# Substitutions in an antibody Fv designed against a bacterial PqqD family protein

Target, a bacterial PqqD family protein: MFGKKSSNINYLELTPLTAKEFTYENGFVTILIPKFKNALFKSMIPKKKSPYIKIKLDELGSGVWIAIDGIKKVENIVTELSEQFGEKIHPAEERIIKYLTELYGHKFIGFKELQKA

Starting Fv, with heavy chain (HC) and light chain (LC) each numbered sequentially: VH: DVQLQESGPSLVKPSQTLSLTCSVTGDSVENIILSWIRKFPGNRLEYMGYVYYNGITYYNPSLKSRISITRDTSKNQYYLDLNSVTTEDTATYYCANKNLDYWGQGTLVTVSA VL: DIVLTQSPATLSVTPGNSVSLSCRASQSISNYRHWYQQKSHESPRLLIKYGKRLASGIPSRFRGRGRGTRFRLSINSVETEDFGMYFCQQSLNQLWTFGGGTKLEIK

This is the structural model for those sequences.
Amino acid sequence: MFGKKSSNINYLELTPLTAKEFTYENGFVTILIPKFKNALFKSMIPKKKSPYIKIKLDELGSGVWIAIDGIKKVENIVTELSEQFGEKIHPAEERIIKYLTELYGHKFIGFKELQKA
Amino acid sequence: DVQLQESGPSLVKPSQTLSLTCSVTGDSVENIILSWIRKFPGNRLEYMGYVYYNGITYYNPSLKSRISITRDTSKNQYYLDLNSVTTEDTATYYCANKNLDYWGQGTLVTVSA
Amino acid sequence: DIVLTQSPATLSVTPGNSVSLSCRASQSISNYRHWYQQKSHESPRLLIKYGKRLASGIPSRFRGRGRGTRFRLSINSVETEDFGMYFCQQSLNQLWTFGGGTKLEIK
């Protein structure tokens, strides 16, 4: 735990990349996680059951996800979402970085600058 | 800055596959999310779909049986293939980034016998 | 699909006058609405994003307003460079759709 915090990653300078399929409906993102990687196991899923585990993001998290375009740094995403959501996302920088860190930990996103290591 | 340029044939016969290339140049473009949009005679715009930097695609449901959007990262090129075209596919085809703030110049494709 | 209906189809205006272009959505789209301009022989150009935010380099005479299912693009004191096609677009769902366009032409 201590060594992880001592890495001192400046998330504002990172460029996020989404790493999962998703759907987007009525302003809400649902992340799609395959239940099975192997096609043989996929055939074992009942016909009415989805082949995906679905994780629905809240309104603000959906905004963060949609703002990820593989080019913008987190600092630009913070600016854009502050303009879009205003008071709802305050304090924007802290909340957006926390959210991105959680998505990164779950491997739902990557960062361009960290993947080269 | 990002610059986008469509290329491909201007005339395609019915039942053939329409194939277009989008060449992308500029800074930090290896991870661009690339969209295809078309404009029909009469000025109707239709969003066709996109491809993400990791190969994840989305296709307009009205096209999903006929469309393929792919990329070649070594060339910074993106491809649109539209199968089994009809005269109703005559349009100007554009590539653009995800946010639709960078557009190519467009290429007119006529589908005619 | 979310259908966007633009009106009028053609709007004639004398330069210097102000105009308002309408877009109506088949369902509420909140602020997930955008406006584009396309002049002859040019590609579409983003004007307004998220209902009222001006894109980079767009003059302040352009203004977006409205909410829910009905929204408008206003152009104060139309200049000769403003003539062309205008499209609204929604981004509420994964399938983005455009309105049929309004042609702004000189009276």

All structures here are models, and every effect on binding is computed from them rather than measured.

## Step 1: HC S28E and I56K

Together, HC S28E and I56K are predicted to diminish binding sharply. In the starting design, HC S28 in CDR-H1 grazes target I71 and K112, while HC I56 in CDR-H2 rests against target K20 and E21. The variant cannot be placed reliably, so its contacts are unknown. One possibility is that lysine, with its charged tip, substitutes poorly for a nonpolar contact beside target K20.

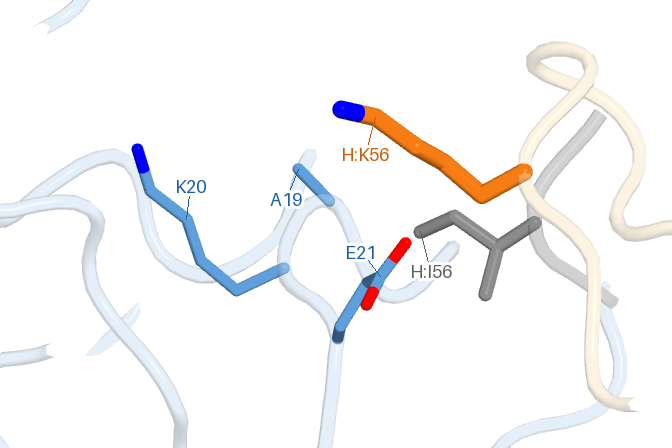
HC I56K near target A19, K20 and E21, with the old side chain in gray, the new one in orange and target residues in blue. Only one of the repeated predictions is pictured each time, with dashes for its possible hydrogen bonds; the text goes by what most predictions agree on, which may be fewer bonds.

## Step 2: HC S28A and I56Y; LC N31D and Y32S

The calculation strongly disfavors HC S28A and I56Y combined with LC N31D and Y32S. No dependable binding geometry emerges. Both LC residues, in CDR-L1, originally skim target Q84, and LC Y32 also approaches target Y24, G27 and F85. Removing that ring or adding bulk at HC 56 could be responsible. The starting sequence remains the working design.

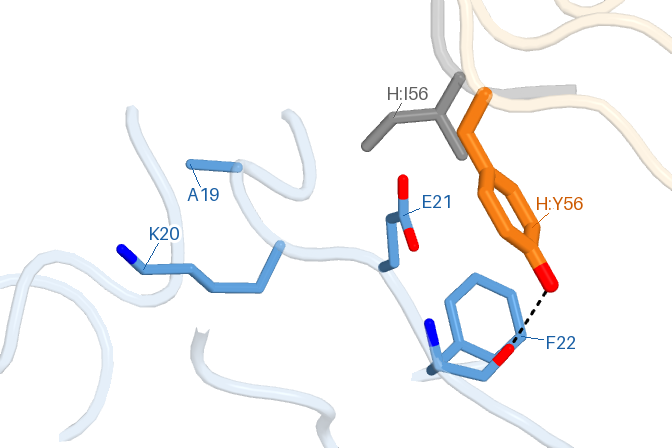
HC I56Y beside target A19, K20, E21 and F22.

## Step 3: HC N31Y and LC L92Y

With HC N31Y and LC L92Y, predicted binding is stronger. HC Y31 keeps the asparagine's contacts with target L17 and G70, reaches target K112 and hydrogen-bonds to target Q115. In CDR-L3, LC Y92 preserves the backbone pairing with the target's N26–G27 loop, covers target G27 and adds a hydrogen bond to the target N26 backbone.

Nearby, LC Y32 gains a hydrogen bond to target Q84. The larger side chains plausibly cover more surface while retaining polar interactions, although their contributions cannot be separated. Both enter the working design.

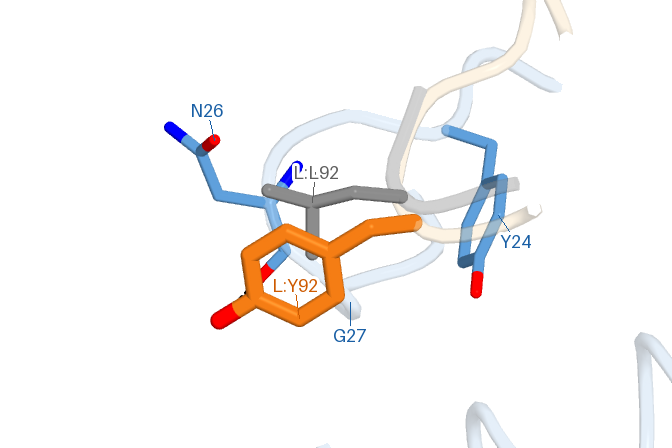
LC L92Y with target Y24, N26 and G27.

## Step 4: LC Q27Y and Y92K

Pairing LC Q27Y with Y92K has a negative predicted effect. LC Q27 hydrogen-bonds to target N26, whereas tyrosine only brushes it. LC K92 maintains the backbone pairing but gives up the extra hydrogen bond and the cover over target G27, and LC Y32 loses its bond to target Q84. Thinner contact around this loop probably explains the decline.

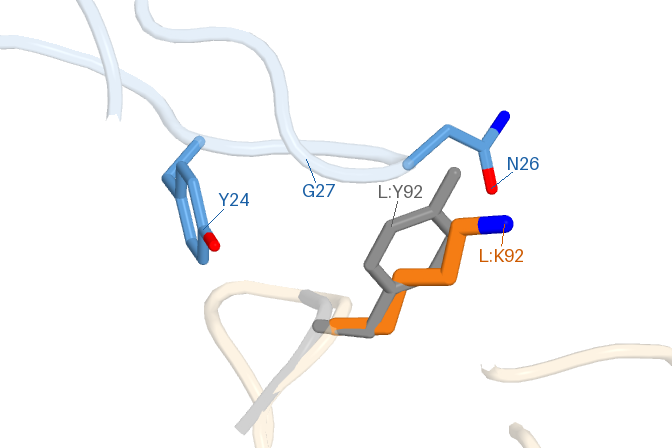
LC Y92K with target Y24, N26 and G27.

## Step 5: HC Y52R and LC Y32E

Predicted binding is much weaker with HC Y52R and LC Y32E. In the working design, HC Y52 in CDR-H2 lies against target T18 and F22, and LC Y32 bonds to target Q84. The variant yields no credible complex. Charged side chains may be poor replacements for these rings, particularly against the nonpolar target F22.

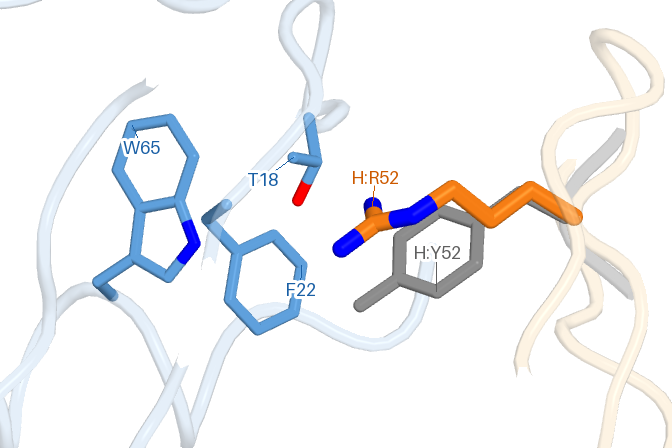
HC Y52R near target T18, F22 and W65, with the variant superimposed on the earlier design's pose.

## Step 6: HC I56V and LC Y92Q

The combination of HC I56V and LC Y92Q is heavily disfavored by the calculation. Valine shortens the side chain that meets target K20 and E21, and glutamine removes the ring over target N26 and G27. Both patches might lose coverage, but the modelled orientation is too uncertain to confirm this.

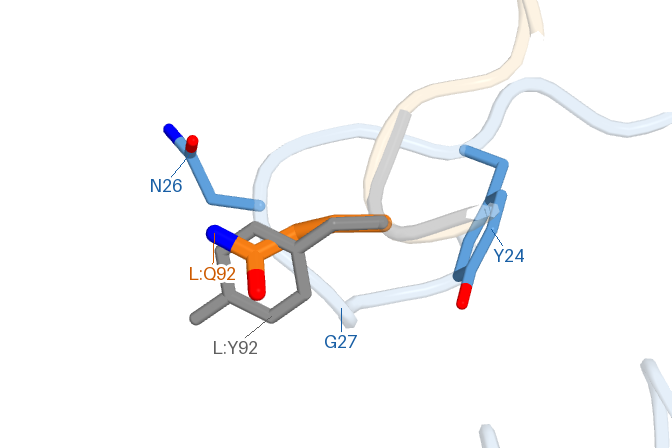
LC Y92Q alongside target Y24, N26 and G27.

## Step 7: HC Y50R; LC S30D, Y32F and R53V

Introducing HC Y50R with LC S30D, Y32F and R53V is predicted to diminish binding. HC R50 loses the tyrosine's marginal contact with target F22. LC D30 places a negative charge near target E59, where serine had no persistent contact. LC F32 touches target G27 but lacks the hydroxyl that bonded to target Q84.

In CDR-L2, LC V53 still meets target E83 but forfeits the arginine's salt bridges to target E80 and E83. Repulsion and lost polar contacts may both contribute.

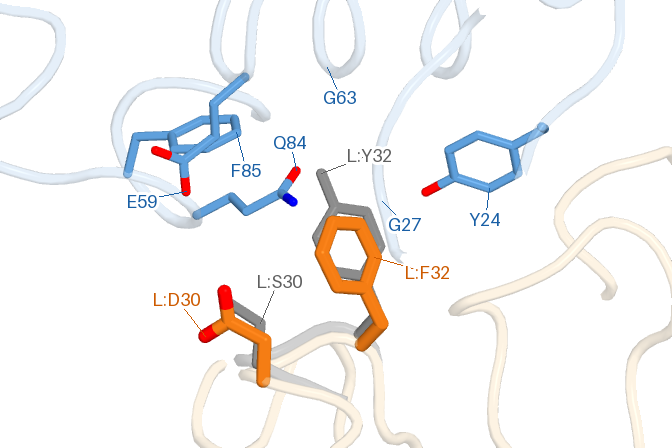
LC Y32F and S30D among target Y24, G27, E59, G63, Q84 and F85.

## Step 8: HC Y31T, I56M and N97H; LC R53S

The calculation favors HC Y31T, I56M and N97H together with LC R53S. HC T31 retains contact with target L17, G70 and K112, exchanging the bond to target Q115 for one to the target G70 backbone. The flexible HC M56 meets target E21 and F22 instead of K20 and E21. In CDR-H3, HC H97 contacts target D69 and I71 and hydrogen-bonds to the former's backbone, where asparagine made no lasting contact.

HC S28 also gains a bond to target K112. A closer fit to the target's D69–I71 loop apparently outweighs the salt bridges lost with LC R53 and the new proximity of HC D101 to the like-charged target D69. All four substitutions are carried forward.

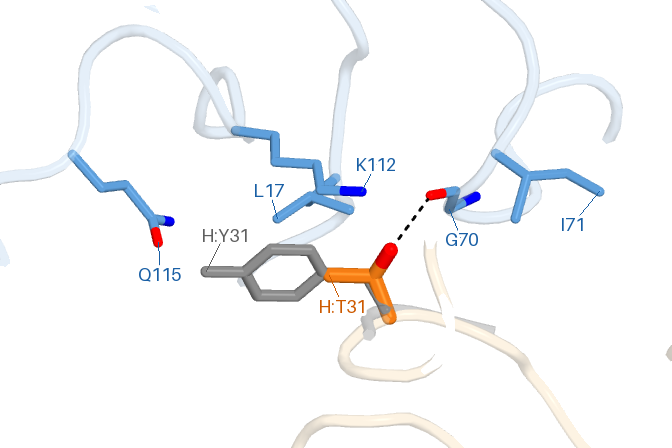
HC Y31T with target L17, G70, I71, K112 and Q115.

## Step 9: HC I33L and LC N93Y

HC I33L plus LC N93Y has a large negative predicted effect. HC I33 sits against target D69, and LC N93 hydrogen-bonds to the target N26 backbone. Altered branching at the first site or a bulky ring at the second could spoil the fit, though no trustworthy structure is obtained to distinguish them.

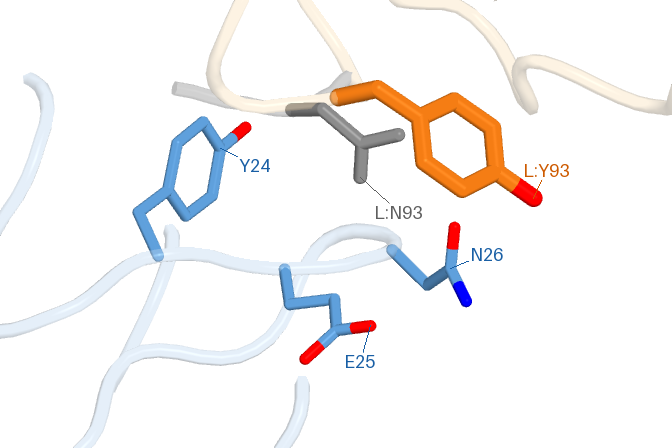
LC N93Y near target Y24, E25 and N26, with the variant overlaid on the earlier design's pose.

## Step 10: HC S28L and LC Y92R

Predicted binding weakens with HC S28L and LC Y92R. HC L28 touches target I71 and K112 but cannot reproduce the serine's hydrogen bond, although HC T31 picks one up to target K112. LC R92 keeps the tyrosine's hydrogen bonds yet no longer covers target G27. As with lysine here, the bond between LC Y32 and target Q84 disappears, suggesting that the ring at LC 92 helps position its neighbor.

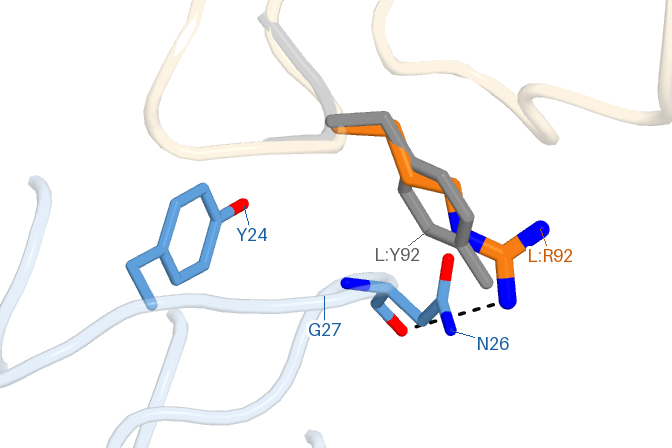
LC Y92R with target Y24, N26 and G27.

## Step 11: HC S28V and T31P

HC S28V with T31P is predicted to diminish binding severely. Neither new residue keeps consistent contact with the target, so the interactions these positions made with target L17, G70, I71 and K112 vanish. HC H97 also disengages from target D69. Proline restricts the backbone and donates no hydrogen bond, so it may distort CDR-H1, but valine could share responsibility.

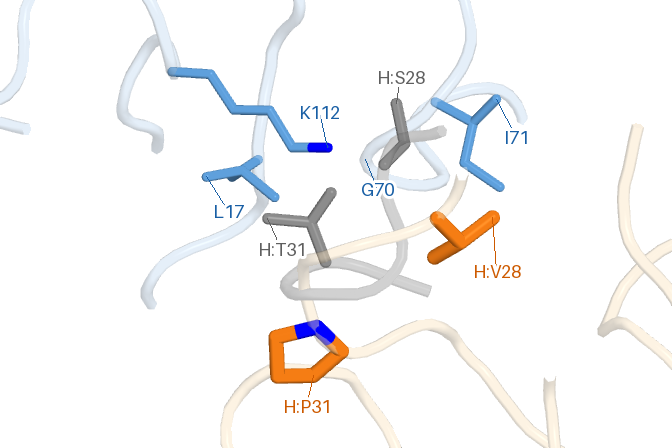
HC T31P and S28V near target L17, G70, I71 and K112.

## Step 12: HC S28R, N54D, N99S and Y102S

The set HC S28R, N54D, N99S and Y102S is disfavored by the calculation. None of the new side chains engages the target steadily. The losses include the hydrogen bonds from HC S28 to target K112 and HC N99 to target D69, and the contact between HC Y102 and target I71. HC N54 had only grazed target T18 and A19. HC D27 replaces HC E30 in a salt bridge with target K112, which seems insufficient compensation.

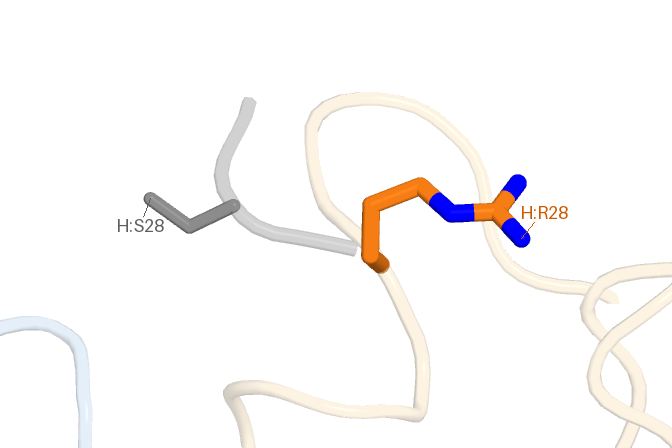
HC S28R with the old binder superimposed on the new pose, and no target residue near enough to be drawn.

## Step 13: HC T31L and Y102I

For HC T31L and Y102I, the predicted effect is negative. HC L31 still meets target L17 and K112 but loses target G70, having no hydroxyl to bond to its backbone. HC I102 lets go of target I71. Although HC I32 gains contact with that residue, HC S28 releases target I71 and K112, consistent with a looser hold on this region.

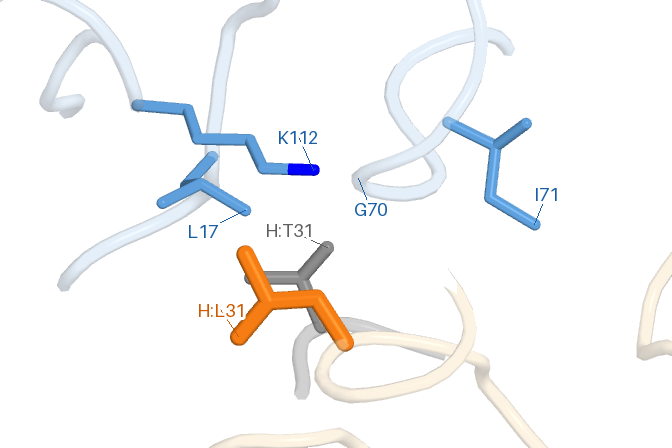
HC T31L with target L17, G70, I71 and K112.

## Step 14: HC M56N and LC N93S

HC M56N and LC N93S give far weaker predicted binding. The model settles on no convincing arrangement. Asparagine is shorter and more polar than the methionine lying against target E21 and F22, and serine may be too short to replace the bond from LC N93 to the target N26 backbone. The working design remains that of step 8.

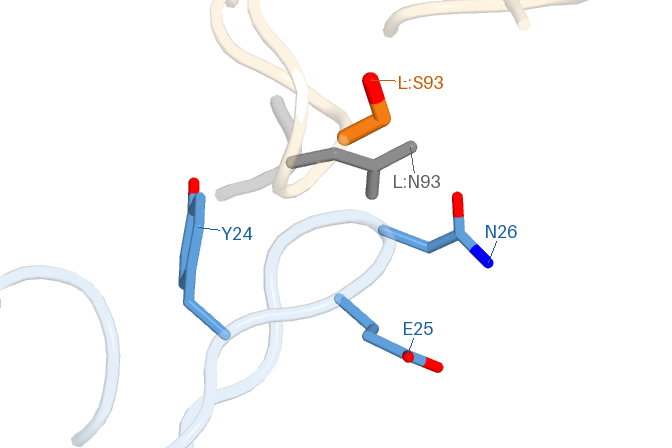
LC N93S beside target Y24, E25 and N26.

## Step 15: HC L100I and LC Y50H

Combining HC L100I with LC Y50H is predicted to boost binding. HC I100 in CDR-H3 nestles against target D69, I71 and K72, where leucine made no sustained contact, perhaps because branching nearer the backbone fits this loop better. LC H50 in CDR-L2 keeps the tyrosine's contacts with target E80 and Q84 and adds a hydrogen bond to the latter. These gains seem to offset losses that include the bond from HC K98 to the target I66 backbone. Both substitutions are retained.

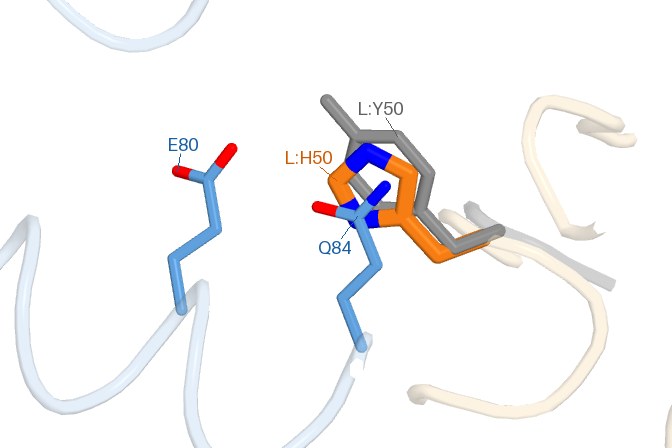
LC Y50H with target E80 and Q84.

## Final design

The best design overall is that of step 15, carrying HC N31T, I56M, N97H and L100I with LC Y50H, R53S and L92Y. Its interface is modelled confidently, and its predicted binding is much stronger than that of the starting Fv.

Final sequence: VH: DVQLQESGPSLVKPSQTLSLTCSVTGDSVETIILSWIRKFPGNRLEYMGYVYYNGMTYYNPSLKSRISITRDTSKNQYYLDLNSVTTEDTATYYCAHKNIDYWGQGTLVTVSA VL: DIVLTQSPATLSVTPGNSVSLSCRASQSISNYRHWYQQKSHESPRLLIKHGKSLASGIPSRFRGRGRGTRFRLSINSVETEDFGMYFCQQSYNQLWTFGGGTKLEIK

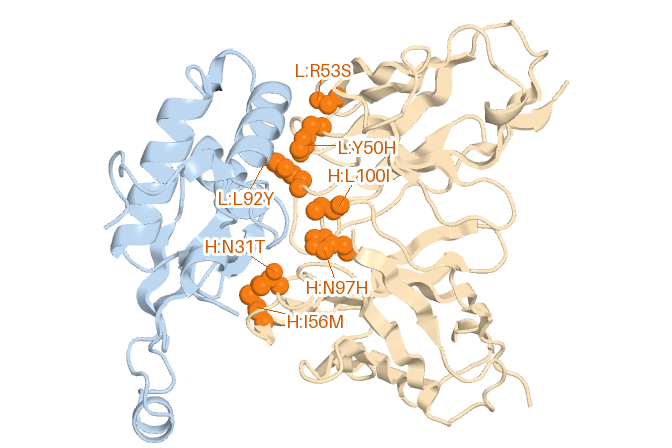
The final complex, with the target in pale blue, the binder in pale orange and side chains that differ from the start as orange spheres.

## What the predictions favor against this target

Because substitutions were made in groups, preferences at individual positions remain inferences. Around the target's D69–K72 loop and K112, the predictions favor small hydroxyl side chains at HC 28 and 31, histidine at HC 97, asparagine at HC 99 and isoleucine at HC 33 and 100. The target's L17–F22 segment suits tyrosines at HC 52 and 53 and a sizeable, nonaromatic hydrophobic residue at HC 56.

The target's Y24–G27 stretch offers backbone hydrogen bonds to LC 91–94, with tyrosine preferred at LC 92, asparagine at LC 93 and glutamine at nearby LC 27. Target Q84 suits hydrogen-bonding side chains such as LC N31 and H50, whereas salt bridges from LC 53 appear dispensable.

The calculations argue against proline or leucine at HC 31, an acidic residue facing target E59, lysine, arginine or glutamine at LC 92, and replacing HC S28, HC Y52, HC Y102 or LC Y32. Overall, they favor close-fitting, uncharged side chains that cover the target's loops and hydrogen-bond to its exposed backbone.